# Side-chain swaps in a minibinder against a SEC-C domain-containing protein

An arginine on a target loop, followed closely by a proline and an aspartate, offered the binder both a positive charge and a long side chain to lean against. The target was a SEC-C domain-containing protein from an Anaerolineales bacterium, possibly a single domain of it. Every structure and binding outcome here was computed, not measured.

Target: MKPPEFCPCQSGQPYATCCQPYHDGQPIPHPLALMRARYSAFALNLPEFLMATTAPDNPGYRPDSRRWRQELRGYCRRTRFHGLTILKVEGGSKPDEGYVTFRARLISGGRDGSFTERSRFVRVDNRWLYHSGVLS

Starting binder: FNLFRRQFVVQRDENGRPKVMVYETYLGNFVVAFLKDGKPKKVVFFDENAEVLELKSLDGKPITEEEIEEARKILKEVIKKLENQ

In silico complex, binder last:
Amino acid sequence: MKPPEFCPCQSGQPYATCCQPYHDGQPIPHPLALMRARYSAFALNLPEFLMATTAPDNPGYRPDSRRWRQELRGYCRRTRFHGLTILKVEGGSKPDEGYVTFRARLISGGRDGSFTERSRFVRVDNRWLYHSGVLS
Amino acid sequence: FNLFRRQFVVQRDENGRPKVMVYETYLGNFVVAFLKDGKPKKVVFFDENAEVLELKSLDGKPITEEEIEEARKILKEVIKKLENQ
Repeated sequence: MKPPEFCPCQSGQPYATCCQPYHDGQPIPHPLALMRARYSAFALNLPEFLMATTAPDNPGYRPDSRRWRQELRGYCRRTRFHGLTILKVEGGSKPDEGYVTFRARLISGGRDGSFTERSRFVRVDNRWLYHSGVLS
Repeated sequence: FNLFRRQFVVQRDENGRPKVMVYETYLGNFVVAFLKDGKPKKVVFFDENAEVLELKSLDGKPITEEEIEEARKILKEVIKKLENQ
């Protein structure tokens, strides 16, 4: 599939200058950028990016990367992403921690699966990772 | 961005923090996590029939057979409740 002209993350920017550099391996500078890049990776079915940016202590982090990739691909194929609204960005109690609250709009398996999440991000070895989220 | 279709708090500690969680994946598999102070310590991955797919220890100690059977029992009770709704 060819890359989209506009970034799926709903930033209003072209993909090539928004999330694509991060999907291509550029360092991610802060939690908001990682949140947008992860949303776009789900929308574009980029499981390697999602696996690489998930903290190992997240309960869904599977040591078996082949099975985890299969799960992620299956979800991405059955899900249509059509909106992302950033509601709040917060620092954590230390510089290696940050939070993004967002609403994702999506249809999964033919059903509305839209949700709001306050996502926690942590920096490990100078890389931002998605750690966990609280749904509301 | 979460990785789960549904999640259930099965047990809480004295401070109200989750001690045992069950998660359902988007492919219909399940995860049972044992937590301490809100942090996952032992995680058992199950298929939809409560057969073990994978184990993950986050406290440096192997997951014991007793812990696996506890996780399986917990999962089966959650599945039974979901079937009865």

The 85-residue minibinder met the target loop around that arginine, Arg62, largely through its strands, while binder Phe1 lay in an aromatic pocket. Each step altered the template, meaning the best design so far, and only improvements were carried forward.

## Step 1: L53W

Leu53, on the binder's fifth strand, only grazed target Arg62 and Arg67. Computed against the template, L53W was negative for binding. Tryptophan rested against both arginines, but binder Glu54 lost its salt bridge to target Arg62, and binder Asn29 its hydrogen bond to target Glu71. The added packing probably did not repay those losses.

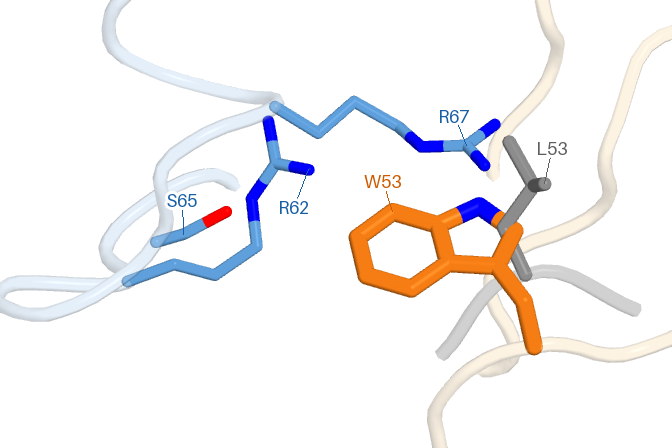
L53W beside target Arg62, Ser65 and Arg67, with the old side chain gray, the new one orange and target residues blue. Here and below, any dashes link polar atoms that lie close in one sampled model; the description keeps to bonds found in a majority of the models.

## Step 2: K56F

Binder Lys56, also on strand five, touched target Pro63 and hydrogen-bonded to the target backbone at Pro56, Asn58 and Tyr61. In predicted binding, the template held a large advantage over K56F. The variant could not be placed reliably, plausibly because a phenyl ring cannot donate hydrogen bonds as lysine's ammonium group does.

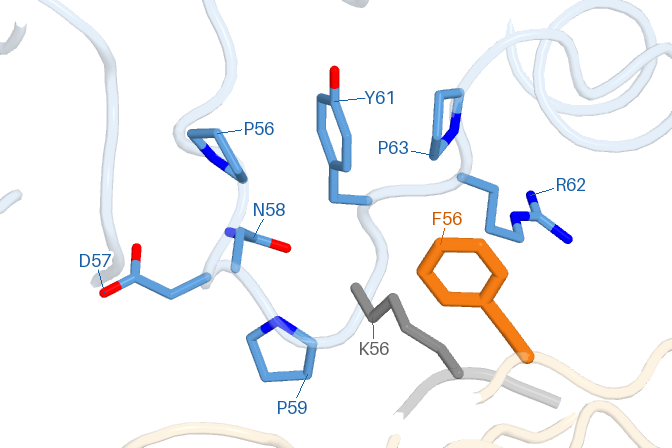
K56F with target Pro56, Asp57, Asn58, Pro59, Tyr61, Arg62 and Pro63.

## Step 3: E54S

On the same strand, binder Glu54 formed a salt bridge with target Arg62, lay against Pro63 and Asp64, and hydrogen-bonded to that aspartate's backbone despite their like charges. With E54S, the modelled grip loosened sharply. Serine merely brushed target Pro63, apparently too short to reach either polar partner.

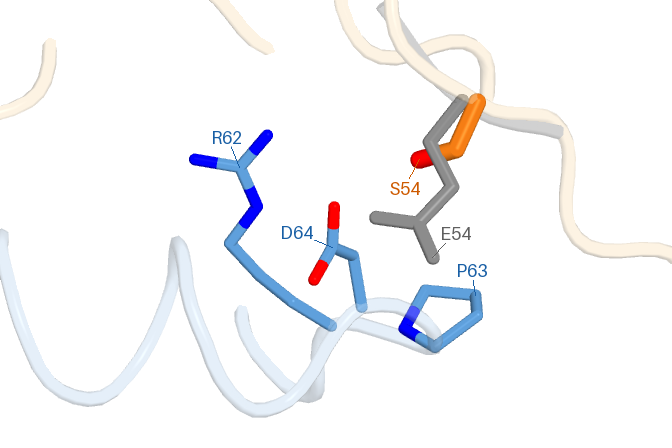
E54S with target Arg62, Pro63 and Asp64.

## Step 4: V31M and F45P

Binder Val31, on strand three, skimmed target Pro59, while binder Phe45, on strand four, leaned on target Arg62 and Pro63. The paired swaps were computed to be strongly negative for binding. No dependable binding geometry emerged. Proline lacks a backbone NH and may have disrupted the strand, but neither swap was tested alone.

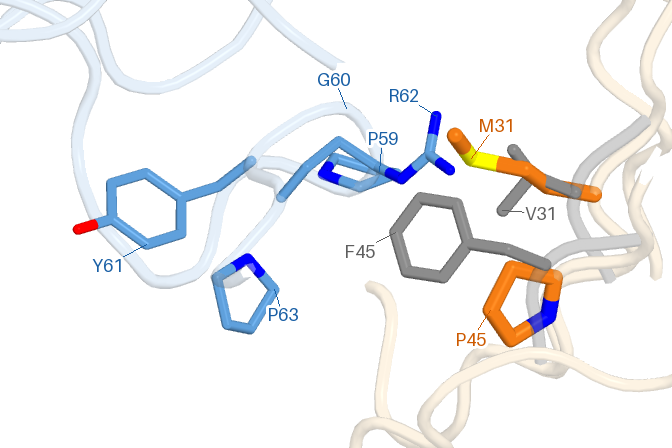
F45P and V31M with target Pro59 through Pro63.

## Step 5: F45I

This swap replaced only the binder's Phe45 ring, which had met target Arg62 and Pro63. The predicted advantage went to the template by a wide margin. Isoleucine reached only the arginine, suggesting that a compact, branched side chain could not replace a broad aromatic face.

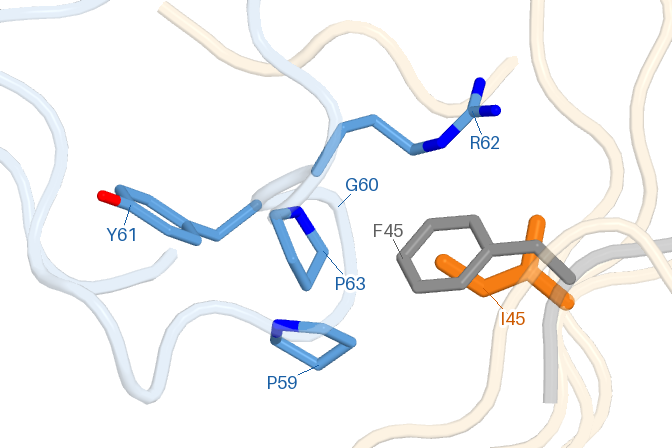
F45I with target Pro59 through Pro63.

## Step 6: K56Y

Tyrosine replaced binder Lys56, the hydrogen-bond donor to the target loop's backbone. The expected grip became much looser, and the complex had no trustworthy arrangement. A hydroxyl on a rigid ring seemed a poor substitute for a flexible, charged amine.

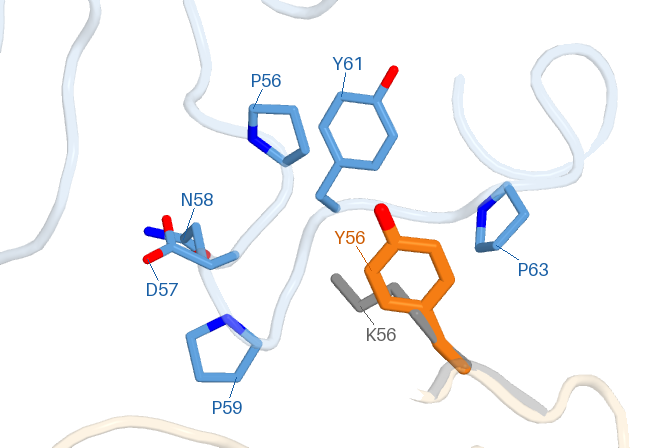
K56Y laid onto the earlier design's pose, with target Pro56 through Pro59, Tyr61 and Pro63.

## Step 7: E54G

E54G removed the binder side chain that had engaged target Arg62, Pro63 and Asp64. The computed effect on binding was negative. Glycine made no lasting target contact, while binder Leu27 gained one with target Gly74. Losing glutamate's bonds was the likely cost, though the contacts did not explain why glycine suffered less than serine.

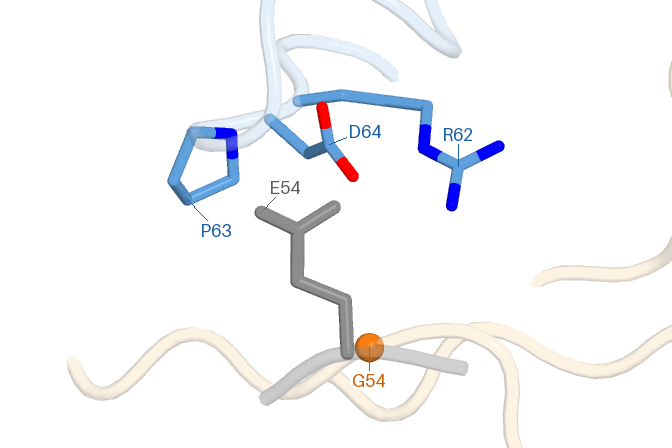
E54G with target Arg62, Pro63 and Asp64.

## Step 8: E54Y and L58M

Binder Glu54 had paired with target Arg62, and binder Leu58, in a loop, had touched target Asp57. Against the double swap, predicted binding heavily favored the template. Methionine preserved its contact, but tyrosine kept only target Pro63. Binder Lys56 also slipped off that proline, and binder Phe1 off target Met35. The missing carboxylate was a plausible cause, although methionine's share remained unknown.

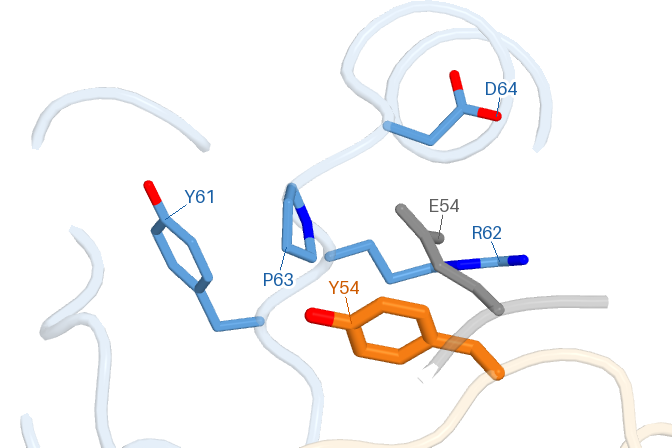
E54Y with target Tyr61 through Asp64.

## Step 9: E54R

E54R reversed the binder charge that sat beside target Arg62 and Asp64. The modelled hold on the target weakened greatly, and the binder's placement was uncertain. Any attraction to the aspartate was presumably outweighed by setting one arginine against another.

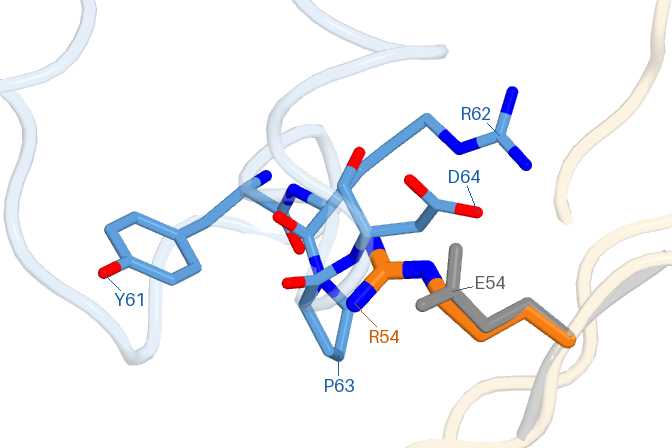
E54R laid onto the earlier design's pose, with target Tyr61 through Asp64.

## Step 10: F45L

Leucine took the place of binder Phe45, which had covered target Arg62 and Pro63. Computed against the template, still the starting design, the swap was negative for binding. Leucine retained only the arginine contact. Binder Leu3 gained target Tyr75, while binder Asn29 lost its bond to target Glu71. Leucine cost less than isoleucine, but the position again appeared to prefer the ring.

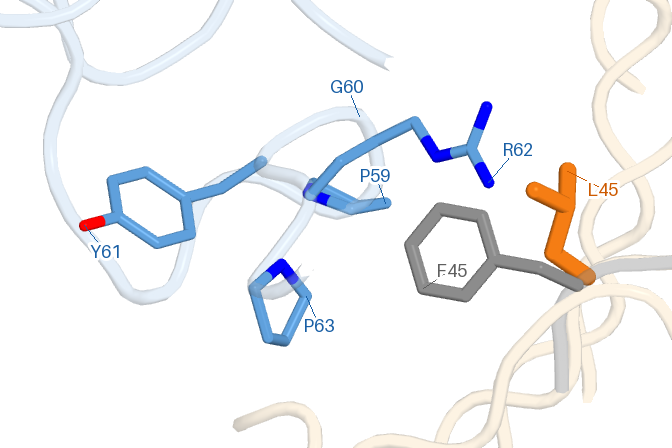
F45L with target Pro59 through Pro63.

## Step 11: N2S

In the binder's N-terminal loop, Asn2 hydrogen-bonded through its backbone to target Glu117 and Tyr130, and through its side chain to the same glutamate. The advantage in predicted binding went to N2S, which became the template. Serine kept only the backbone bond to the glutamate and added contact with target Leu135. A smaller residue may have fitted better, even with fewer hydrogen bonds.

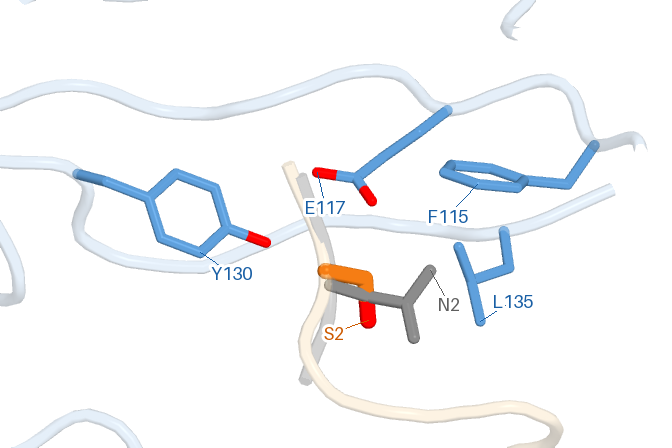
N2S with target Phe115, Glu117, Tyr130 and Leu135.

## Step 12: F4L and L27T

Two binder loop residues changed: Phe4, which lay on target Pro59 and Gly60, and Leu27, which lay on target Glu71. The modelled grip tightened, and both swaps were kept.

Each new residue retained its predecessor's partners, but the N-terminus rearranged. Binder Phe1 gained a backbone hydrogen bond to target Tyr130 and left target Ala104. Binder Leu3 reached target Glu71 and Leu72, while binder Ser2 released target Glu117 and Leu135. This reseating may have brought the gain, which could not be assigned to either swap alone.

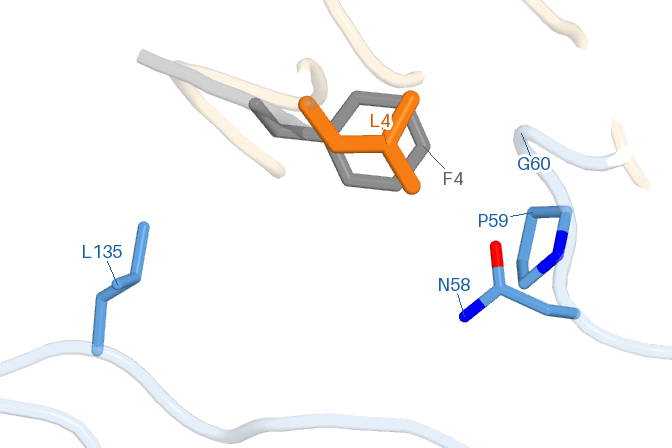
F4L with target Asn58, Pro59, Gly60 and Leu135.

## Step 13: A33E

Ala33, on the binder's third strand, had no consistent contact with the target. A33E was computed to be positive for binding and joined the template. Glutamate rested against target Pro59 without forming a salt bridge, so its longer reach may have mattered more than its charge.

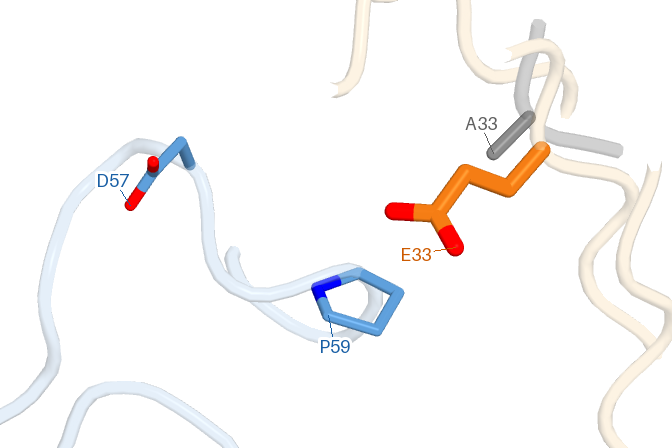
A33E with target Asp57 and Pro59.

## Step 14: E54R

The charge reversal recurred on the updated template, where binder Glu54 still bonded to target Arg62 and the Asp64 backbone. Predicted binding gave the template a large advantage. Again no reliable complex emerged, consistent with repulsion replacing the salt bridge.

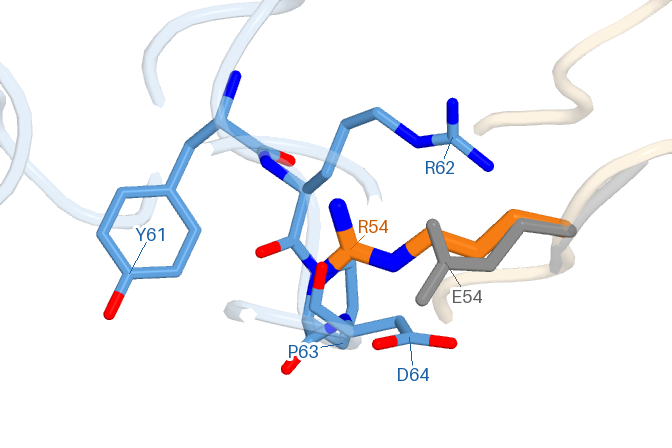
E54R overlaid on the earlier design's pose, with target Tyr61 through Asp64.

## Step 15: E54Q

E54Q kept the shape of binder Glu54 but removed the charge that had paired with target Arg62. The expected grip slackened greatly. Glutamine hydrogen-bonded to that arginine and touched target Pro63 and Asp64, yet lacked the salt bridge and the bond to the target backbone. Contacts at the binder's N-terminus also shifted. So costly a conservative swap pointed to the carboxylate itself as the important feature.

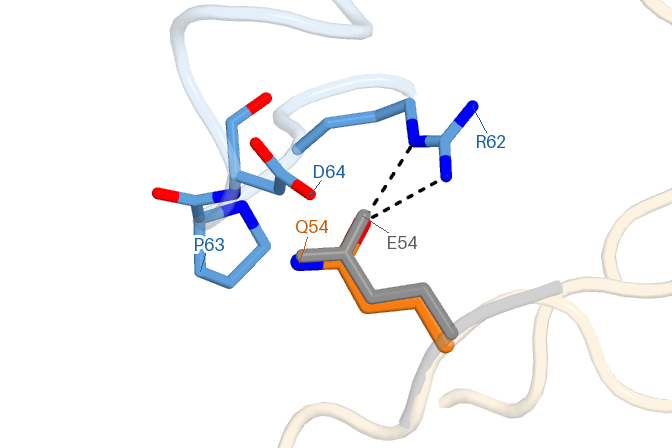
E54Q with target Arg62, Pro63 and Asp64.

## Step 16: S2P

Binder Ser2 sat against target Tyr130 in the template. The computed effect of S2P on binding was negative. Proline only skimmed target Phe115, Glu117 and Tyr130, and binder Phe1 lost its backbone bonds to the latter two, along with its contact with target Met35. The rigid ring probably pulled its neighbor out of position.

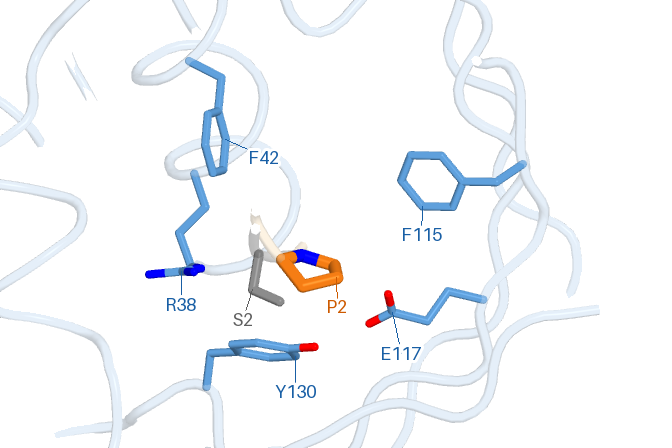
S2P with target Arg38, Phe42, Phe115, Glu117 and Tyr130.

## The resulting design: N2S, F4L, L27T and A33E

The best design carried these four swaps and was predicted to bind far better than the start, with a confidently modelled interface.

Final binder: FSLLRRQFVVQRDENGRPKVMVYETYTGNFVVEFLKDGKPKKVVFFDENAEVLELKSLDGKPITEEEIEEARKILKEVIKKLENQ

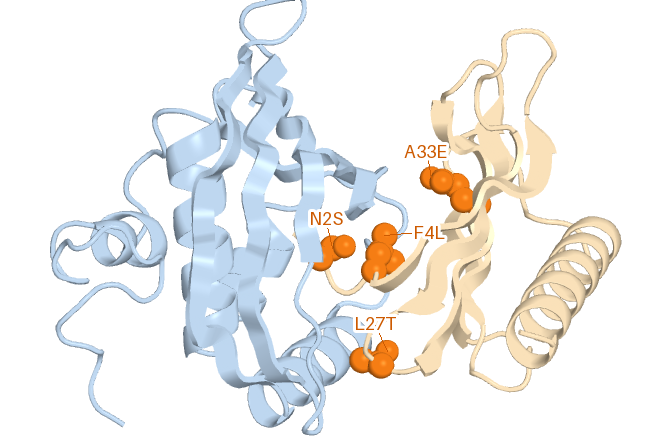
The whole final complex, with the target pale blue, the binder pale orange and side chains that differ from the start as orange spheres.

## What this target wanted from a binder

Along the target loop from Pro56 to Asp64, the predictions favored three binder residues over every replacement tried. Glu54 supplied a carboxylate for target Arg62 and the Asp64 backbone, Lys56 an amine for the loop's backbone oxygens, and Phe45 an aromatic face against the arginine. Glutamate at binder position 33, long enough to reach target Pro59, was preferred to alanine.

Binder Phe1 filled the pocket lined by target Met35, Tyr39, Phe42, Phe81, Phe102 and Phe115. It was never swapped, so its importance was inferred from contacts alone. The predictions also favored a small serine at binder position 2, and binder Leu4 together with Thr27.

They disfavored removing or reversing the charge at binder position 54, aromatic rings at 56, aliphatic replacements at 45, tryptophan at 53 and proline at 2. The predicted gains all came from adjusting other positions while leaving the binder's Glu54, Lys56 and Phe45 in place.